The surface to be covered lay on the transcriptional regulator LiaR: one face of a helix, greasy along the middle and polar at the edges, together with the loops beside it.

The target sequence: MSGAGEGAPGMRPVSAAPPGPATMDGMTIRVLIADDQEMIRSAYRMILDSQPDIQVVADAADGTTAVALARELRPDVCLLDIRMPGLDGLQATRELAGPEVRDPLHVVIATTFDLDEYVYRALRNGACGFLLKDGSPALLAEAVRAASQGASLISPSVTVRLLQHMTGGGAHPAPAAAPARPAPNPPHPADPLTDRELDVVRRVARGRTNDEIATDLYVTLSTVKTHLGNVQRKLDARNRVEIAAWAWENGVCAAP

The starting binder, a helical miniprotein of 64 residues: SKRERLERALDAFLADPENAGIREDLYDAYFALAPRIRAGEGTEADRELYRRVDDVLMAVIRSR

Predicted starting complex, target first:
Amino acid sequence: MSGAGEGAPGMRPVSAAPPGPATMDGMTIRVLIADDQEMIRSAYRMILDSQPDIQVVADAADGTTAVALARELRPDVCLLDIRMPGLDGLQATRELAGPEVRDPLHVVIATTFDLDEYVYRALRNGACGFLLKDGSPALLAEAVRAASQGASLISPSVTVRLLQHMTGGGAHPAPAAAPARPAPNPPHPADPLTDRELDVVRRVARGRTNDEIATDLYVTLSTVKTHLGNVQRKLDARNRVEIAAWAWENGVCAAP
Amino acid sequence: SKRERLERALDAFLADPENAGIREDLYDAYFALAPRIRAGEGTEADRELYRRVDDVLMAVIRSR
């Protein structure tokens, strides 16, 4: 930062050095969109830019370009389609938010179809949101807002499909052979989950919303959010989808 | 009016959606009306047109 600035007469403070890498200097959520069709990128931009708190800062026609721009621009949210030429949206998610990424970005996958395989792979690759394109502009905007705050918004139909995939008709099948992250140590992290945190985790794994969990457990919504924050910290889970995956991999959801 | 501008831009878009200039015109007209809709202002005709544009934009997104 150079010393002298310009502006109002009289004394003004010398411009400070920019804040460190993680800056929170605005209320505007910066979004990168990626889809291989220009008309679709234009439609996303129209819907999102019309929101007072959201700005599309870049768009990309393929996953490779999306990853490069996201690394350069550090948007608050990356909204990625799955099917793109070259690097697809699932692999782009892994590059931006996967388990080996040092400073992960928030990724929301948007797609026309919600095959159970894609949902599970998005989860394993670090996505924090999964949205069917059959929703409303309001749902799209809310998914971006939730992701920017580290929360998850998954379409209800996708949540049911995730639960059905994990339970396999009443049994808890092993996940299909996808690139596996290291098996987590089951239920003994250094700071173990409390009984109430486990109650919340089980409901997350069954696709319940925070409001439904609050109702089920006879607590406030604020209390549910506090428990989820603690769970995320204790499990090193970056989003709700990773909590659900941990629950299924560790057999937690099988004991309702 | 901003509604009339948006209506013309939408009609042009529906006739030739692949035209980048027409998409830019639609963006500009849609963005110009958005603050009034958010503020709860405008006529019912304004709000109906805005919802219709939203529906068209979501149909484009789903066309994949």
């Amino acid at each position: 930062m150079s010393g002298a600035g310009e502006g109002a007469p009289g004394m003004r403070p010398v411009s400070a050095a920019p804040p460190g890498p993680a800056t929170m200097d605005g209320m505007t959520i910066r979004v990168l969109i990626a889809d291989d069709q220009e008309m679709i990128r234009s439609a996303y931009r129209m819907i999102l830019d019309s929101q007072p708190d959201i700005q599309v800062v870049a768009d990309a026609a393929d996953g490779t370009t999306a990853v490069a721009l996201a690394r350069e621009l550090r948007p608050d949210v990356c909204l990625l389609d799955i099917r793109m030429p070259g690097l697809d949206g699932l692999q782009a998610t892994r590059e931006l938010a996967g388990p080996e990424v040092r400073d992960p970005l928030h990724v929301v996958i948007a797609t026309t179809f919600d095959l159970d395989e894609y949902v599970y792979r998005a989860l394993r690759n670090g996505a924090c949101g999964f949205l069917l394109k059959d929703g409303s502009p309001a749902l799209l905007a809310e998914a971006v807002r939730a992701a920017s705050q580290g929360a998850s918004l998954i379409s209800p139909s996708v949540t049911v499909r995730l639960l059905q995939h994990m339970t396999g008709g009443g049994a808890h099948p092993a996940p299909a052979a996808a690139p596996a992250r290291p098996a987590p140590n089951p239920p003994h992290p250094a700071d173990p989950l409390t009984d109430r945190e486990l109650d919340v985790v089980r409901r997350v794994a069954r696709g319940r919303t925070n409001d439904e969990i609050a109702t089920d457990l006879y607590v406030t919504l604020s209390t549910v959010k506090t428990h989820l924050g603690n769970v995320q910290r204790k499990l090193d889970a970056r989003n709700r989808v990773e909590i659900a995956a941990w629950a299924w991999e560790n057999g937690v959801c099988a004991a309702p | 009016s901003k509604r009339e501008r948006l209506e013309r831009a939408l009609d042009a878009f529906l006739a030739d959606p692949e035209n980048a200039g027409i998409r830019e015109d639609l963006y500009d007209a849609y963005f110009a009306l958005a603050p009034r809709i958010r503020a709860g202002e405008g006529t019912e005709a304004d709000r109906e047109l805005y919802r219709r544009v939203d529906d068209v934009l979501m149909a484009v997104i789903r066309s994949r």

The binder's second and third helices lay over the target's Met39, Ala43, Met46 and Ile47. At each step, mutations were made in the best binder so far, the parent. Every structure and binding verdict here came from computation, not experiment.

## Step 1

Proline 17 to serine, glutamate 18 to glutamine and leucine 57 to tyrosine gave a far poorer predicted binder. The first two, in a loop, had touched the target's Met39, while Leu57 on the third helix had nestled against its Ala43, Met46 and Ile47. Tyrosine may have crowded that greasy patch, but no reliable complex emerged to show it.

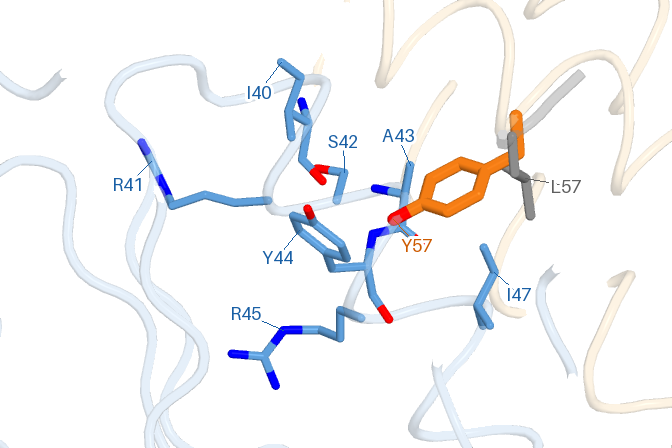
Leucine 57 to tyrosine, overlaid on the parent's pose near target Ala43 and Ile47, with the old side chain gray, the new orange and the target blue. Dashes in these pictures mark polar contacts in a single prediction; only those that persist from model to model count as bonds in the text.

## Step 2

Tyrosine 30 to glutamine, valine 60 to leucine and isoleucine 61 to phenylalanine were strongly disfavored by the calculation. Tyr30, on the second helix, had covered the target's Met46 and Ser50, while the other two, on the third, converged on its Ala43. Either losing the ring or adding bulk could explain why no convincing pose remained.

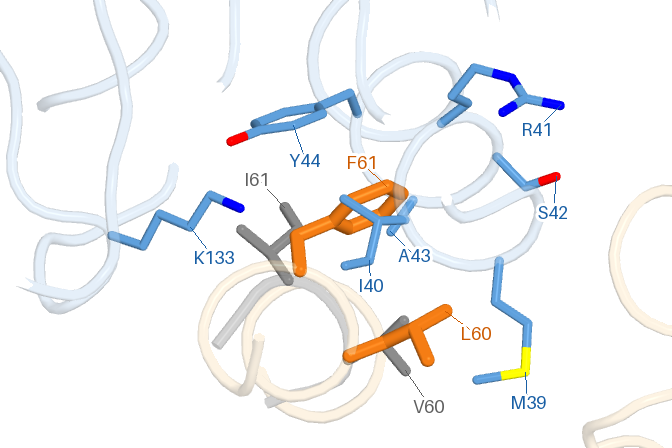
Valine 60 to leucine and isoleucine 61 to phenylalanine, overlaid on the parent's pose near target Ile40, Ala43 and Tyr44.

## Step 3

With tyrosine 27 to glutamate, arginine 38 to alanine and valine 60 to tyrosine, the binder was predicted to bind much more weakly. Its placement became uncertain. Tyr27, on the second helix, had hydrogen-bonded to the target's Asp49, which would probably repel a glutamate, though the other mutations may have contributed.

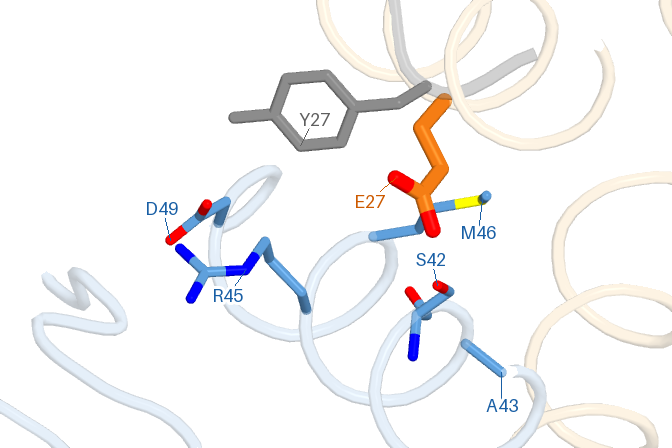
Tyrosine 27 to glutamate, overlaid on the parent's pose near target Arg45, Met46 and Asp49.

## Step 4

Alanine 34 to glutamate, alone, was expected to reduce affinity sharply. This second-helix alanine had rested against the target's Ser50. The variant could not be placed with confidence, suggesting little room there for a longer, charged side chain.

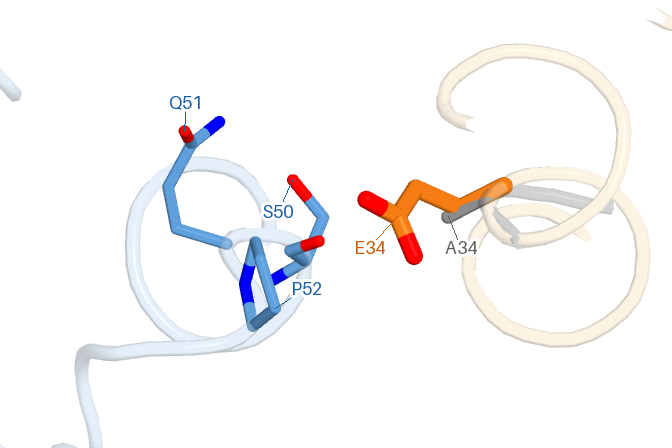
Alanine 34 to glutamate, overlaid on the parent's pose near target Ser50, Gln51 and Pro52.

## Step 5

Proline 17 to glycine, tyrosine 27 to methionine and leucine 57 to phenylalanine made a much poorer predicted binder. No dependable pose was found. Glycine could have loosened the loop beside the target's Met39, methionine could not replace the hydrogen bond to its Asp49, and phenylalanine added bulk near its Ala43.

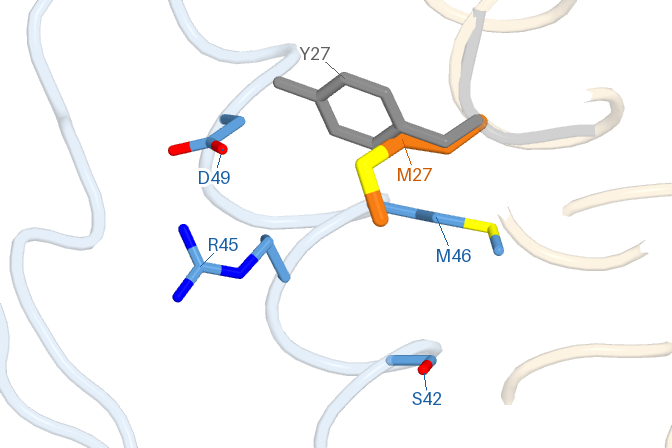
Tyrosine 27 to methionine, overlaid on the parent's pose near target Met46 and Asp49.

## Step 6

The calculation heavily disfavored arginine 38 to alanine, arginine 51 to glutamine and valine 60 to tryptophan. Arg38 had hydrogen-bonded to the backbone of the target's Ser50, while Arg51 had no lasting partner there. Val60 had fitted against the target's Met39, Ile40 and Ala43, where tryptophan was plausibly too large, but the unresolved pose left that open.

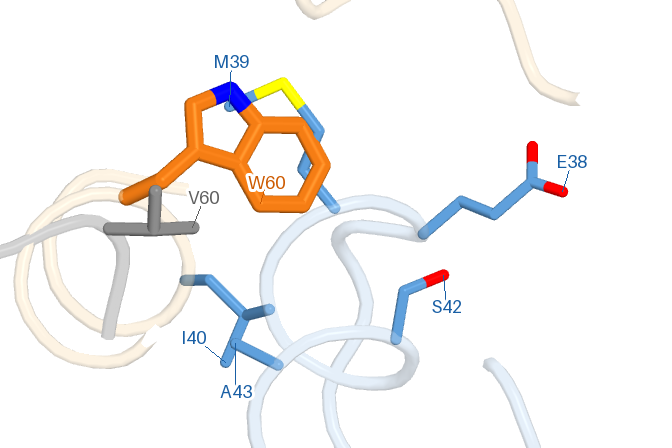
Valine 60 to tryptophan, overlaid on the parent's pose near target Met39, Ile40 and Ala43.

## Step 7

Tyrosine 27 to histidine, arginine 38 to phenylalanine and tyrosine 50 to phenylalanine gave a better predicted binder. Histidine, a smaller polar ring, kept the hydrogen bond to the target's Asp49 and still lay against its Arg45 and Met46. Phe38, late in the second helix, traded a backbone hydrogen bond for packing along the target's Ser50, Gln51 and Pro52. Position 50, on the third helix, went from grazing the target to no persistent contact. Credit could not be divided, and all three mutations entered the new parent.

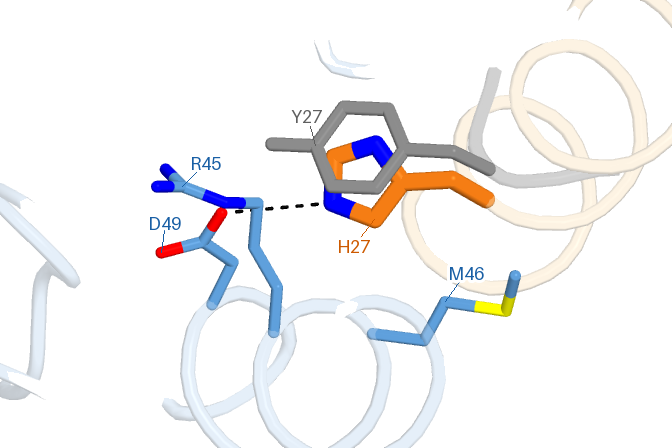
Tyrosine 27 to histidine, beside target Arg45, Met46 and Asp49.

## Step 8

After histidine 27 to methionine, the binder was predicted to bind far more weakly. No trustworthy complex formed. Tyrosine and histidine had both offered a ring and a hydrogen bond to the target's Asp49, and methionine offered neither, so this lone mutation suggested that one or both mattered.

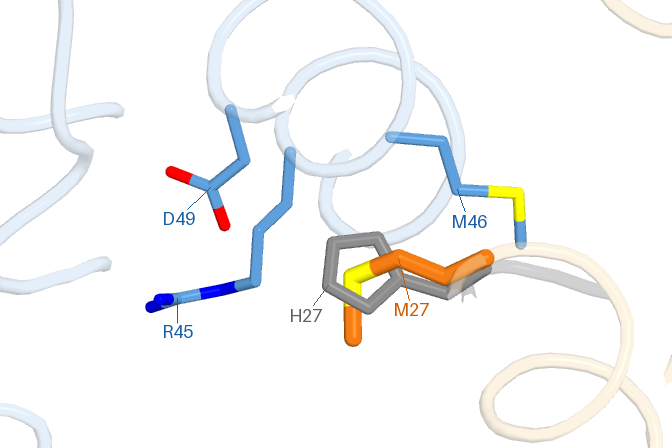
Histidine 27 to methionine, overlaid on the parent's pose near target Arg45, Met46 and Asp49.

## Step 9

Glutamate 24 to leucine was expected to reduce affinity greatly. The pose became unreliable, although this second-helix glutamate had made no consistent contact with the target. The contacts did not explain the result.

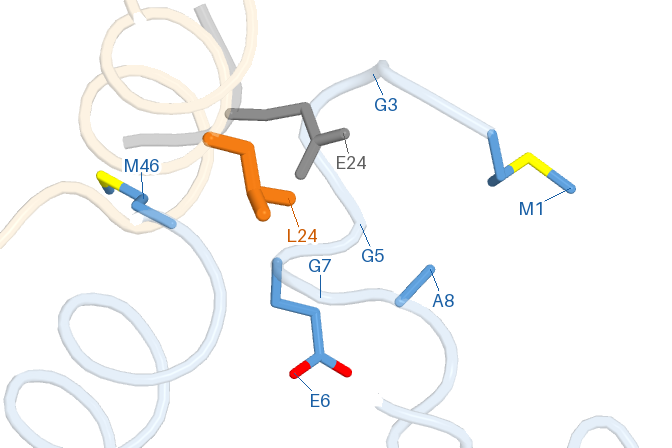
Glutamate 24 to leucine, overlaid on the parent's pose with target Glu6, Gly7 and Met46.

## Step 10

Glutamate 18 to phenylalanine, glycine 21 to alanine and leucine 49 to methionine were favored by the calculation. Like the glutamate, Phe18 touched the target's Met39, but a nonpolar ring probably suited that side chain better. The other two stayed off the interface, though alanine may have steadied the second helix. The binder's Arg64 lost contact with the target's Ile40. The three mutations, never tested separately, were carried forward.

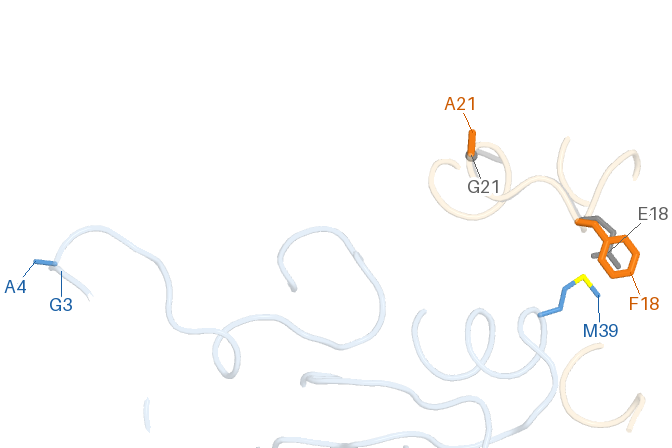
Glutamate 18 to phenylalanine and glycine 21 to alanine, with target Gly3, Ala4 and Met39.

## Step 11

Alanine 34 to leucine produced a far poorer predicted binder. Leucine still met the target's Ser50, and some packing appeared elsewhere, but the binder's Arg23 and His27 lost their hydrogen bonds to the target's Ser42 and Asp49. Together with the earlier glutamate, this suggested that extra bulk here disturbed the seating of the second helix.

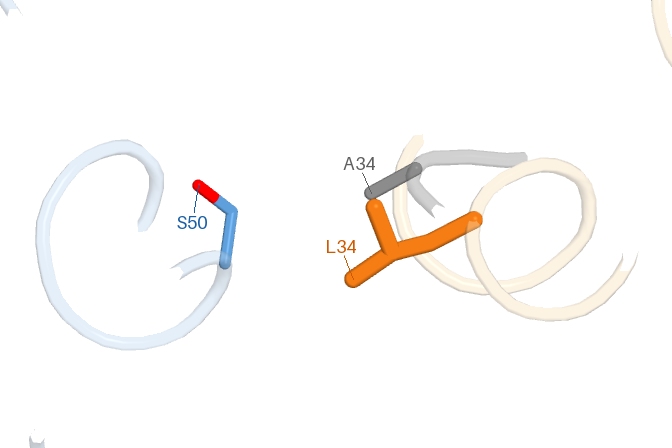
Alanine 34 to leucine, beside target Ser50.

## Step 12

Arginine 23 to alanine, tyrosine 30 to phenylalanine and valine 60 to tyrosine were predicted to weaken binding greatly. No credible pose survived. Arg23, on the second helix, had formed a salt bridge with the target's Glu38 and a hydrogen bond with its Ser42, both impossible for alanine. The hydroxyl removed at position 30 and the ring added at 60 were also suspects.

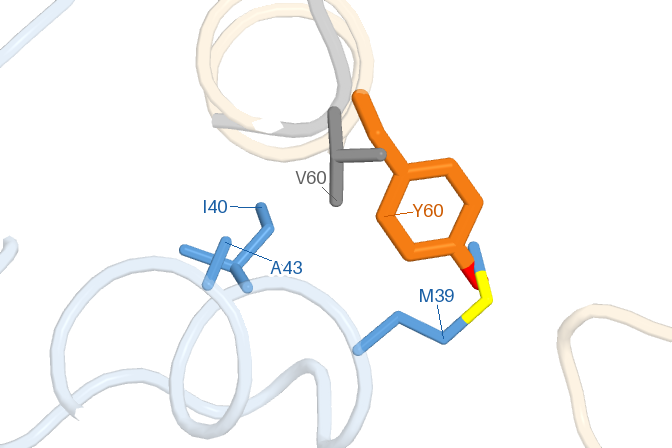
Valine 60 to tyrosine, overlaid on the parent's pose near target Met39, Ile40 and Ala43.

## Step 13

Phenylalanine 31 to valine was expected to enhance affinity. In the parent, this second-helix ring had touched the target's Asp49 and reached out to its Pro21. Valine sat against the target's Asp49 and Ser50, while the binder's Arg23 regained contact with the target's Met39. The smaller side chain perhaps let the helix settle more snugly, and this variant became the parent.

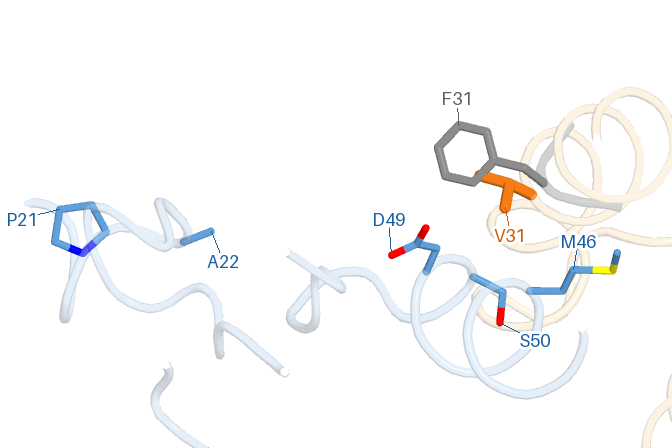
Phenylalanine 31 to valine, with target Pro21, Asp49 and Ser50.

## Step 14

Phenylalanine 18 to leucine left predicted affinity essentially unchanged. Leucine also touched the target's Met39, although the binder's Arg23 no longer did. Either nonpolar side chain seemed adequate, and the parent kept phenylalanine.

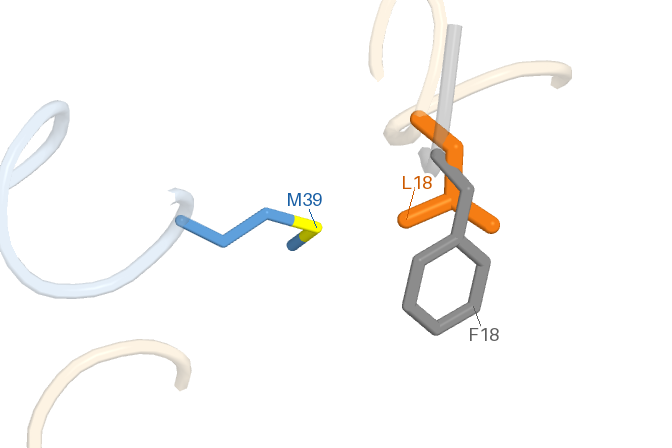
Phenylalanine 18 to leucine, beside target Met39.

## Step 15

Arginine 23 to leucine, tyrosine 30 to aspartate and arginine 64 to tyrosine were strongly disfavored by the calculation. Leu23 lay against the target's Met39 and Met46 but gave up the bonds to its Glu38 and Ser42. Asp30 only brushed the target's Met46 and Ser50. At the binder's tail, Arg64 had made a backbone hydrogen bond with the target's Gln37, close to its like-charged Arg83; tyrosine instead leaned on Gln37, Met39 and Ile40. The new packing apparently could not offset the losses.

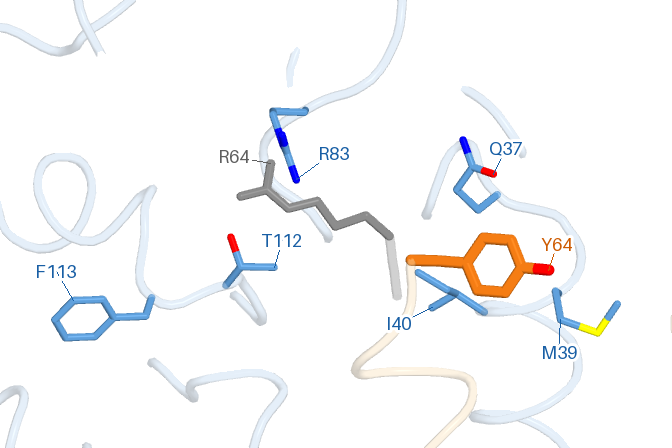
Arginine 64 to tyrosine, near target Gln37, Met39, Ile40 and Arg83.

## Step 16

With alanine 34 to leucine, methionine 58 to arginine and arginine 64 to serine, the design was a much poorer predicted binder. Met58, on the third helix, had lain against the target's Ser136 and Pro137. The binder now adopted a different pose, with Leu34 at the target's Pro156, Arg58 against its Leu123 and Cys128 and hydrogen-bonded to its Ser152, and Ser64 scarcely engaged. Leu34 had already been disfavored alone, so the other mutations could not be judged.

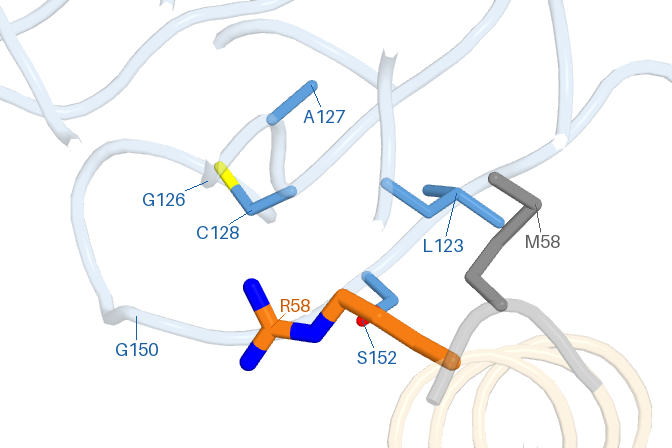
Methionine 58 to arginine, with the old binder overlaid on the new pose near target Leu123, Cys128 and Ser152.

## Step 17

Valine 60 to alanine, isoleucine 61 to proline and arginine 62 to asparagine were expected to reduce affinity steeply. These third-helix residues had spanned the target from Met39 and Tyr44 to the loop at Lys133 and Asp134. Shorter side chains and a helix-breaking proline could have undone that fit, but no reliable structure was available to tell.

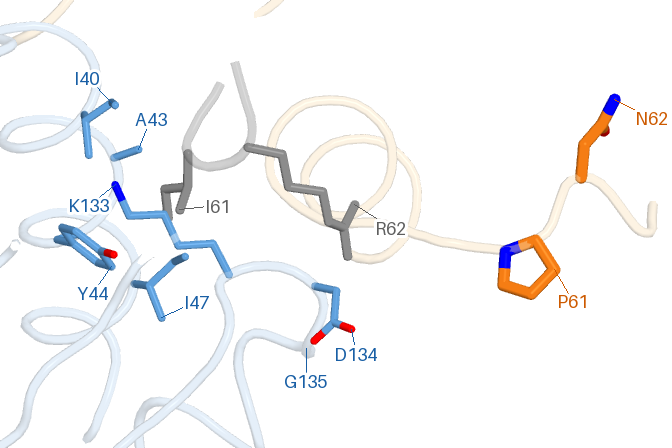
Isoleucine 61 to proline and arginine 62 to asparagine, overlaid on the parent's pose near target Tyr44, Lys133 and Asp134.

## The resulting design

The best design came from step 13 and included the mutations of steps 7 and 10. It was predicted to bind far more tightly than the start, with a confidently modelled interface.

Its sequence: SKRERLERALDAFLADPFNAAIREDLHDAYVALAPRIFAGEGTEADREMFRRVDDVLMAVIRSR

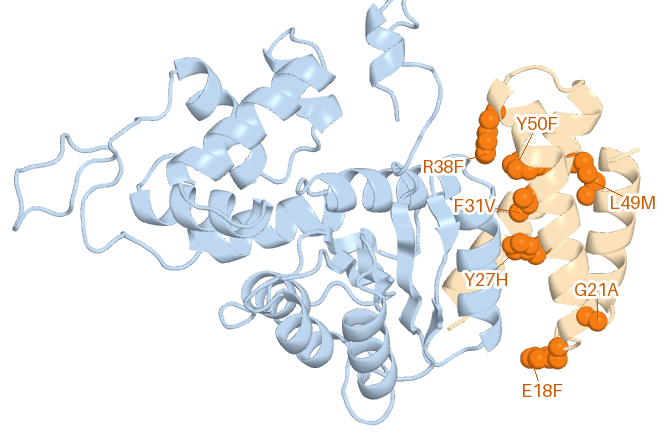
The whole final complex, with the target pale blue, the binder pale orange and side chains differing from the start as orange spheres.

## What the target wanted

The predictions favored nonpolar cover for the target's greasy stripe. The binder's Phe13, Pro17 and a phenylalanine or leucine at 18 met the target's Met39, while Leu26 and Tyr30 covered its Met46. The binder's aliphatic Leu57, Val60 and Ile61 gathered around the target's Ala43, with Met58 against its Pro137.

At the edges, the predictions favored polar partners: binder Arg23 for the target's Glu38 and Ser42, and a hydrogen-bonding ring at 27 for its Asp49. Near the target's Ser50 they favored small side chains, valine at 31 and alanine at 34, with Phe38 beyond them arriving as part of a group.

The clearest things to avoid were bulk at binder position 34, methionine at 27 and, for no evident reason, leucine at 24. Every replacement at 23, 30, 57, 60 or 61 was also disfavored by the calculation, but always alongside other mutations, so those warnings were less certain.